# Mutating an antibody Fv against O58714

The starting design is an antibody Fv whose heavy chain (HC) and light chain (LC) sit against a patch of helices and strands on the target, UniProt protein O58714.

Target: MRVDLNSDLGESFGRYKLGLDEEVMKYITSANVACGWHAGDPLVMRKTVRLAKENDVQVGAHPGYPDLMGFGRRYMKLTPEEARNYILYQVGALYAFAKAEGLELQHVKPHGALYNAMVKEEDLARAVIEGILDFDKDLILVTLSNSRVADIAEEMGLKVAHEVFADRAYNPDGTLVPRGRPGAVIEDKEEIAERVISMVKDGGIRAINGEWVDLKVDTICVHGDNPKAVEITSYIRKVLEEEGVKIVPMKEFI

Starting design: VH: EVQLLESGGGLVQPGGSLRLSCAASGFTFSDYAMSWVRQAPGKGLEWVSSISGRGGKTYYADSVKGRFTISRDNSKNTLYLQMNSLRAEDTAVYYCAKDLRYYPSGYFDYWGQGTTVTVSS VL: QAVLTQPASLSASPGASASLTCTLRSGINVGTYYIYWYQQKPGSPPQYLLRYKSDSDKQQGSGVPSRFSGSKDASANAGILLISGLQSEDEADYYCMIWHSYAWVFGGGTKLTVL

Predicted starting complex, target first:
Amino acid sequence: MRVDLNSDLGESFGRYKLGLDEEVMKYITSANVACGWHAGDPLVMRKTVRLAKENDVQVGAHPGYPDLMGFGRRYMKLTPEEARNYILYQVGALYAFAKAEGLELQHVKPHGALYNAMVKEEDLARAVIEGILDFDKDLILVTLSNSRVADIAEEMGLKVAHEVFADRAYNPDGTLVPRGRPGAVIEDKEEIAERVISMVKDGGIRAINGEWVDLKVDTICVHGDNPKAVEITSYIRKVLEEEGVKIVPMKEFI
Amino acid sequence: EVQLLESGGGLVQPGGSLRLSCAASGFTFSDYAMSWVRQAPGKGLEWVSSISGRGGKTYYADSVKGRFTISRDNSKNTLYLQMNSLRAEDTAVYYCAKDLRYYPSGYFDYWGQGTTVTVSS
Amino acid sequence: QAVLTQPASLSASPGASASLTCTLRSGINVGTYYIYWYQQKPGSPPQYLLRYKSDSDKQQGSGVPSRFSGSKDASANAGILLISGLQSEDEADYYCMIWHSYAWVFGGGTKLTVL
Repeated sequence: MRVDLNSDLGESFGRYKLGLDEEVMKYITSANVACGWHAGDPLVMRKTVRLAKENDVQVGAHPGYPDLMGFGRRYMKLTPEEARNYILYQVGALYAFAKAEGLELQHVKPHGALYNAMVKEEDLARAVIEGILDFDKDLILVTLSNSRVADIAEEMGLKVAHEVFADRAYNPDGTLVPRGRPGAVIEDKEEIAERVISMVKDGGIRAINGEWVDLKVDTICVHGDNPKAVEITSYIRKVLEEEGVKIVPMKEFI
Repeated sequence: EVQLLESGGGLVQPGGSLRLSCAASGFTFSDYAMSWVRQAPGKGLEWVSSISGRGGKTYYADSVKGRFTISRDNSKNTLYLQMNSLRAEDTAVYYCAKDLRYYPSGYFDYWGQGTTVTVSS
Repeated sequence: QAVLTQPASLSASPGASASLTCTLRSGINVGTYYIYWYQQKPGSPPQYLLRYKSDSDKQQGSGVPSRFSGSKDASANAGILLISGLQSEDEADYYCMIWHSYAWVFGGGTKLTVL
């Protein structure tokens, strides 16, 4: 059994610090580096790519809506042409820093409201995938496990990694329960560990209403926002290793 | 070959306690959820309790909550059921069942032969 | 009221078909549940047969003959185990089971007699 661990990094900007990138980098295999639109800036981008290189972590672009004030978590209506070129621009910008460090990009993971909107809007999903394909056909799209987005990407010839969330409750249809709803976020590390093992070994989890949701598991989203998040991430890695799961970058098996 | 062997049944007075054991072999014990299912004489099946592969998640039937405790020792490949405050209604054959999945799924693909618990004064 | 109701007994002839029902109580919709089926012969522990949610989401137990199949009757709020081509060795007790309210719940069982 094998799985990738991914985390959102490079989200500082200017004088503001967000997250514990140096700490979480020790436990992950793939870094989703902010591209300067929802977070990050050129100095942060270069530093984060270098940090990933130093820790032998694969680098991917983490493009989002142009919404620094809202951290890319507010929906923005885009035309297909805007979405396509916003992705191309942001992926290309991060690639410049990866190339400067002698690296290639492994993947693209859309950020925040864009990630969620793609699950619901097929025209948006196609436009984002086109933007990735315009850049490099060998990139891997990270998107919600068993989603229509994953199907569209496969139809369009883009590699896909199915992503799961051990700290989020699922609806029976495989979507995530919105944050702020009762039970939407799981905070107990032992419960998170049980969930991640079920996702990897059983290929699924119980939804918030008790129904079973089948999940394909290529990568698990983990966090490094604060010391508790880093502790949980470390624990997830430890537990997976104890269960005989190989933790390797998605490029090795996608 | 998967094998499940229950033990620890016997005659006990109401209000007493027993601890059932189920020795497992032929599979990686910690990879699979385990369950206890009981059957009273001449009656149907009643699910009692389930436990995930590492023991981090447990479930109980309402009829046994607060009186029974399921546990496992993965270093000994053994499932346990601690039964306290026993009642006449707890008289049954107790089966140990292996789940097909890590998390309790209800796919009980292998069963032991059962151990008999009799609660009588 | 019982969560699952099964007829206590059913008789059918060799070579015929038997349709075993598992009715969910009012307020629980059969359409959203996996219905699990178990067979138990005298003196033996139960054996898993199959589970059924829909024709696209079903699973047959290892080594269970294809003449055992699952379905649902939405108008009766019931899961159905169909056994076609009945053989004498199909004489057994049959239990349905669901996951409801964080518990596995068995039906009362149906004794199938093959005459």

Numbering is sequential along each chain, and residues without an HC or LC tag belong to the target. All structures and outcomes here come from computer prediction, with nothing measured in an assay.

The heavy chain covers the helices. HC Asp31 forms a salt bridge with Lys201, HC Arg54 pairs with Glu242 and Glu243, and HC Ser52, HC Gly56 and HC Tyr102 hydrogen-bond to Glu194. Along the strands, LC Lys53 pairs with Glu211, while LC Trp99 rests against Arg206 and Gly210. This design is the first baseline.

## LC Y34E and LC S101R

Does this double mutant enhance binding? No, predicted binding is essentially unaltered. LC residue 34, in CDR-L1, only grazes Trp212 as either tyrosine or glutamate. LC residue 101, in CDR-L3, finds no lasting partner even with arginine's longer reach. The baseline stays.

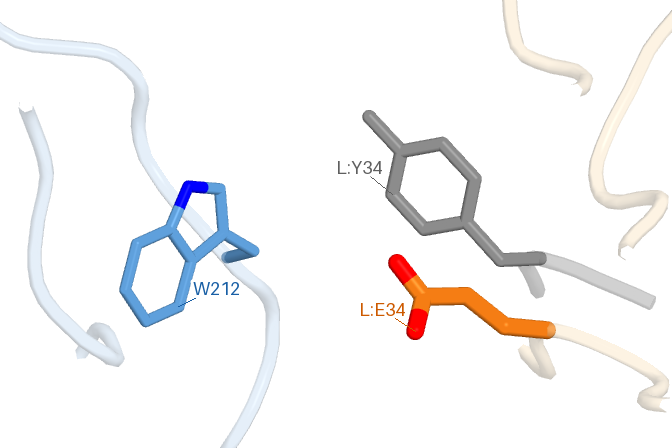
LC Y34E beside Trp212, with the old side chain gray, the new one orange and the target residue blue. Throughout, dashed lines are the polar contacts of just the one model drawn; some don't hold up in repeat predictions, and the text doesn't count them.

## HC Y107D, LC Y34E and LC H100Y

Should these mutations go into affinity maturation? They are optional, since modelled binding seems unaffected, and the baseline stays. HC residue 107 in CDR-H3 and LC residue 100 in CDR-L3 have no stable target contact before or after, and LC Glu34 again brushes Trp212. Elsewhere, HC Arg54 loses its salt bridge to Glu242 and HC Gly56 its backbone hydrogen bond to Glu194, at no evident net cost.

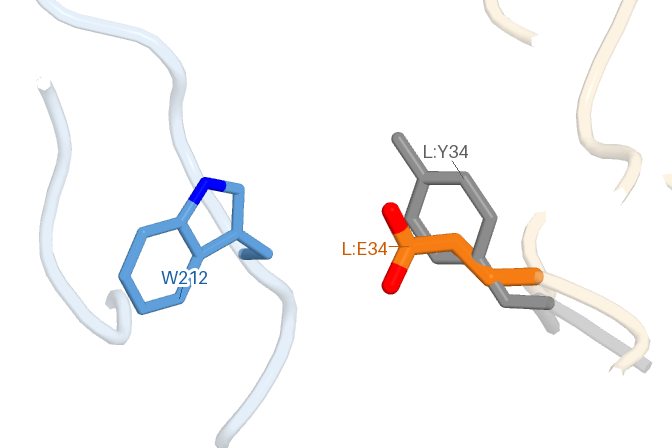
LC Y34E next to target Trp212.

## HC D31H

Would this mutant hold the target more firmly? No, it is predicted to hold far less firmly. In CDR-H1, HC Asp31 pairs with Lys201 but also lies near the like-charged Glu243. With histidine there, the antibody has no reliable placement. Histidine is mostly neutral, so the salt bridge probably matters more than any relief from repulsion. The aspartate is retained.

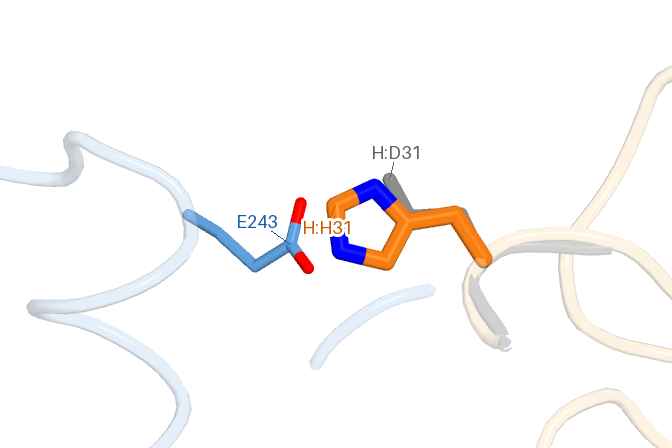
HC D31H with target Glu243, the old binder laid onto the new pose.

## LC Y34E

Is binding enhanced by this mutation alone? Yes, predicted binding is enhanced, and the mutant becomes the baseline. A smaller, acidic side chain replaces the aromatic ring, yet both merely skim Trp212, so the contacts do not explain the gain. The accompanying mutations in the earlier combinations may have cancelled it.

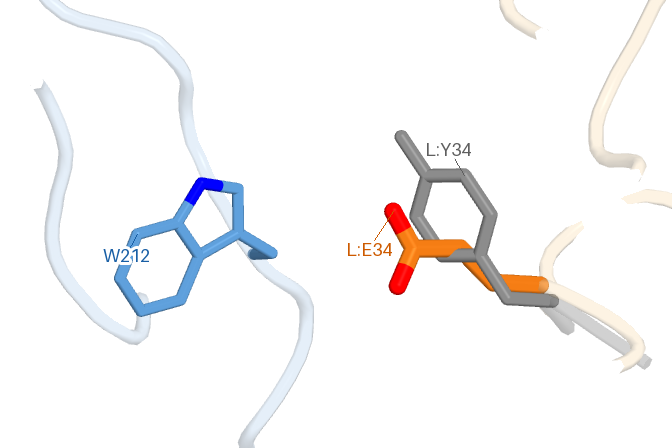
The single mutation LC Y34E near target Trp212.

## HC Y107A

Does this mutation belong in the next design? No, it seems to undermine computed binding slightly and is left out. Neither tyrosine nor alanine steadily engages the target here. The ring may help support CDR-H3, an indirect role that a methyl group would fill poorly.

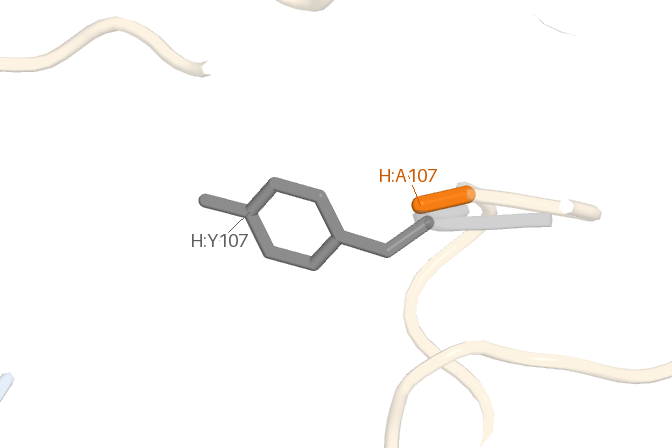
HC Y107A, with no target residue close enough to draw.

## LC T32K and LC E34Q

Would these CDR-L1 mutations give a firmer hold? No, the expected hold is slightly looser. LC Thr32 lightly touches Glu211, whereas lysine makes no lasting contact despite its complementary charge. LC Gln34 grazes Trp212 as glutamate does. Both mutations make the loop more positive, but their effects cannot be separated, and neither is kept.

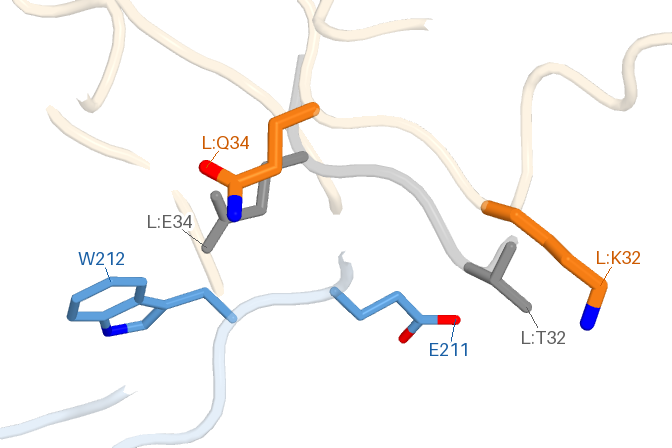
LC E34Q and LC T32K with target Glu211 and Trp212.

## HC S35H and HC Y107W

Does this pair enhance binding? Yes, modelled binding improves, and both mutations enter the baseline. Each enlarges a side chain, in CDR-H1 and CDR-H3 respectively, at a position with no steady target contact before or after. HC Tyr103 also stops packing against Arg206. The contacts offer no explanation, though the added bulk might alter how the loops are supported.

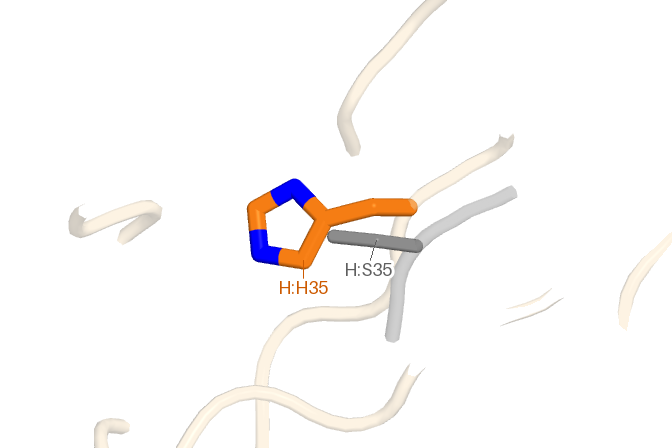
HC S35H, with no target residue within drawing distance.

## HC R54W, HC P104D and LC W104Q

Should this trio be carried forward? No, it seems to undermine predicted binding severely. In the baseline, HC Arg54 of CDR-H2 lies against Val239 and bridges to Glu242 and Glu243. Arg206 is held by a backbone hydrogen bond with HC Pro104 and by the ring of LC Trp104.

The mutant cannot be placed on the target with confidence. It gives up a positive charge, a rigid proline and an aromatic contact together, and any of these could contribute.

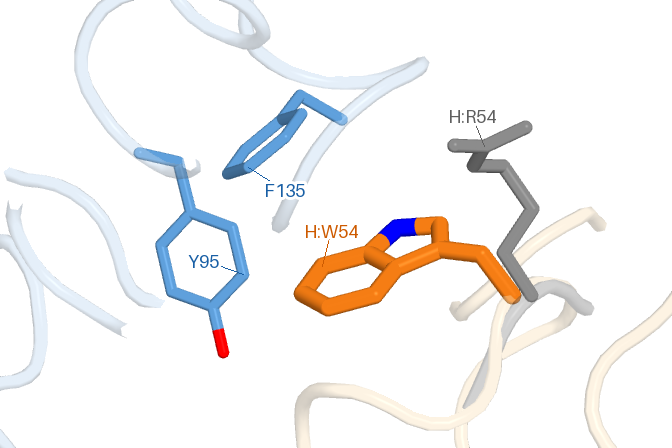
HC R54W with target Tyr95 and Phe135, the old binder laid onto the new pose.

## HC S105T, HC W107Y and LC K53R

With these mutations, would the antibody hold on more firmly? No, less firmly in the prediction, so the baseline stands. HC Ser105 only brushes Arg206, while threonine settles against Trp212. In CDR-L2, LC Arg53 preserves lysine's salt bridge to Glu211 and adds packing there. HC residue 107 remains without a stable partner. The added contacts leave the decline unexplained and show that more contact need not mean a better design.

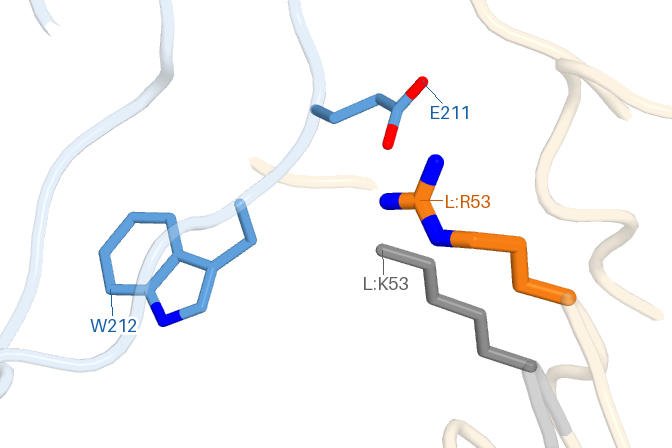
LC K53R with target Glu211 and Trp212.

## HC W107Y, LC S101D and LC Y102S

Is binding enhanced in this mutant? Yes, computed binding is enhanced, and all three mutations pass into the baseline, returning HC residue 107 to tyrosine. Neither that position nor LC residue 101 steadily touches the target in either form. Shrinking LC Tyr102 to serine removes a faint contact with Ile208, and on the other chain HC Tyr102 stops packing against Ser198. A less bulky, more acidic CDR-L3 may suit the surroundings of Arg206, but no new contact shows this, and no single mutation can take the credit.

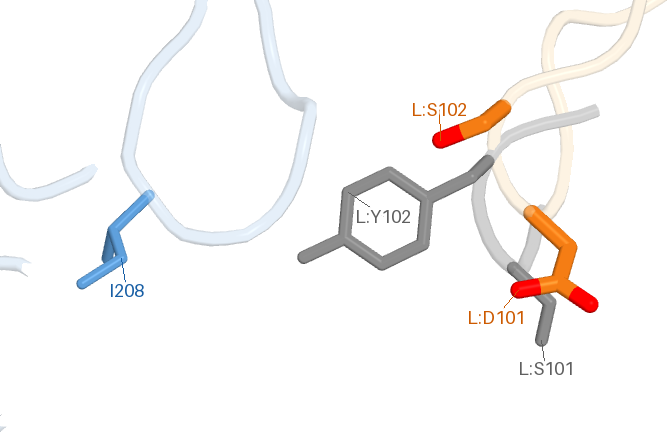
LC Y102S and LC S101D with target Ile208.

## HC F108M and HC Y110V

Should these mutations go into affinity maturation? They are optional, as predicted binding seems unaffected. Two aromatic residues near the end of CDR-H3 give way to nonaromatic hydrophobic ones, and none of them steadily meets the target, which may explain the tolerance. The baseline is unchanged.

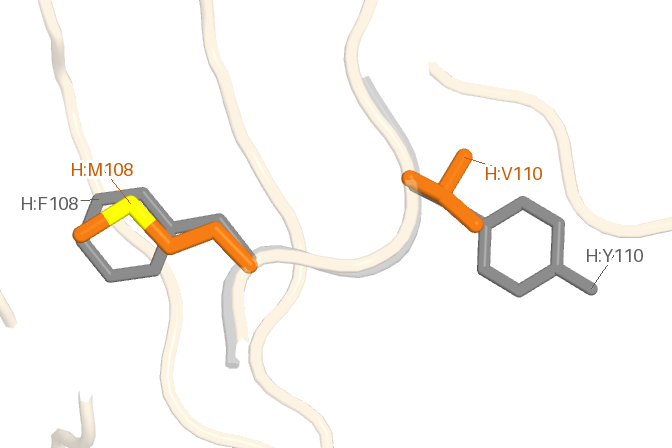
HC F108M and HC Y110V, with no target residue near enough to show.

## LC T32N, LC D101S and LC S102D

Would this combination grip the target more firmly? No, it is expected to grip about as firmly as before and is not adopted. LC Thr32 packs against Glu211 in this baseline, while asparagine only skims it. The CDR-L3 aspartate moves one place along, still without a partner. Elsewhere, HC Arg54 trades its Glu242 salt bridge for one with Glu190, HC Tyr102 regains Ser198 and HC Tyr103 regains Arg206. These shifts may balance out.

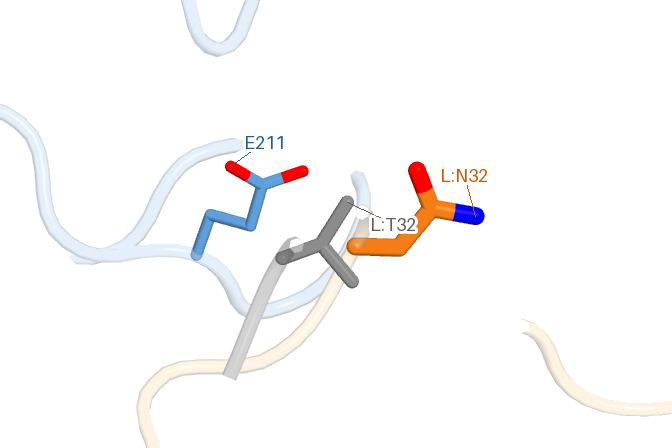
LC T32N beside target Glu211.

## HC A33G and HC S50A

Do these mutations enhance binding? No, modelled binding is diminished, and both are dropped. HC Ala33 in CDR-H1 loses a methyl group and HC Ser50 in CDR-H2 a hydroxyl. Neither position has a lasting target contact before or after, so the cost is presumably indirect, perhaps through looser loops.

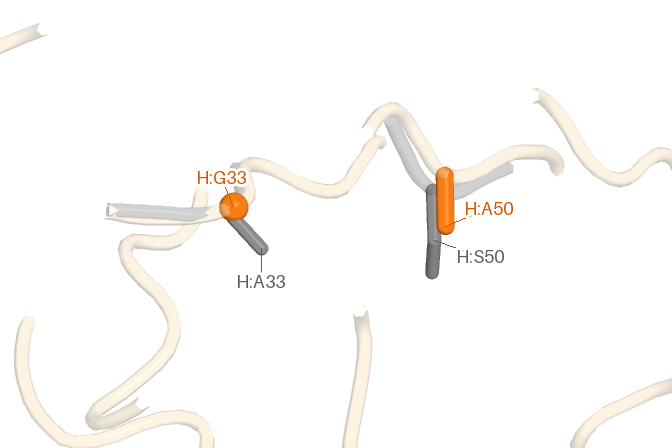
HC A33G and HC S50A, with no target residue close enough to appear.

## HC S50A and HC S52T

Should this CDR-H2 pair be taken forward? No, it seems to weaken predicted binding slightly. HC Thr52 keeps a hydroxyl and the hydrogen bond to Glu194, and HC residue 50 still has no steady contact. However, HC Lys57 loses its packing against Glu194, as does LC Trp99 against Arg206. HC S50A appears in both this mutant and the previous one, making it a suspect, but it is never tested alone.

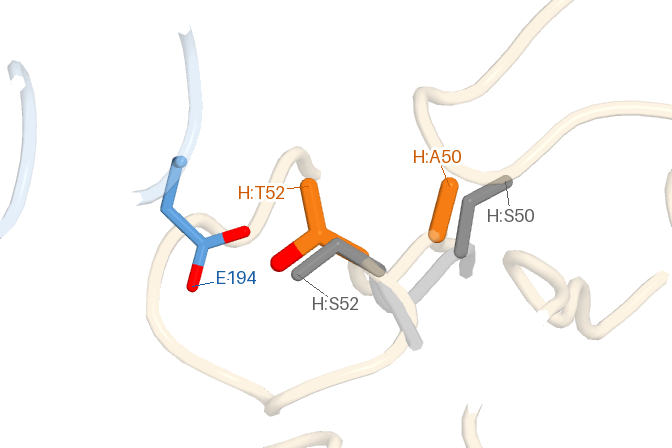
HC S52T and HC S50A with target Glu194.

## The final design and what the target wants

The best design carries HC S35H, LC Y34E, LC S101D and LC Y102S. It is predicted to bind far better than the start, with a confidently modelled interface.

Final design: VH: EVQLLESGGGLVQPGGSLRLSCAASGFTFSDYAMHWVRQAPGKGLEWVSSISGRGGKTYYADSVKGRFTISRDNSKNTLYLQMNSLRAEDTAVYYCAKDLRYYPSGYFDYWGQGTTVTVSS VL: QAVLTQPASLSASPGASASLTCTLRSGINVGTYEIYWYQQKPGSPPQYLLRYKSDSDKQQGSGVPSRFSGSKDASANAGILLISGLQSEDEADYYCMIWHDSAWVFGGGTKLTVL

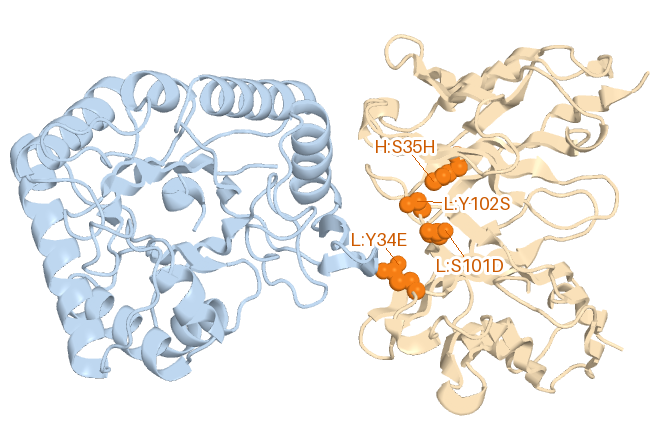
The final complex, with the target pale blue, the binder pale orange and side chains that differ from the start as orange spheres.

The predictions favor matching charges across this site: an acid at HC 31 for Lys201, arginine at HC 54 for Glu242 and Glu243, and lysine at LC 53 for Glu211. They also favor keeping a small hydroxyl side chain at HC 52 and tyrosine at HC 102 to hydrogen-bond with Glu194. HC Arg101, HC Tyr102 and HC Tyr103 supply packing around Ile197, Ser198, Asp202 and Trp212, while LC Trp99 offers Arg206 an aromatic face, though none of these four is tested by mutation.

The predicted gains come from outside this core, most clearly from glutamate at LC 34 and, within combinations, from histidine at HC 35 and a smaller, more acidic CDR-L3. The predictions argue against giving up the acid at HC 31, replacing HC Arg54 together with the residues holding Arg206, and trimming HC Ala33 and HC Ser50 together.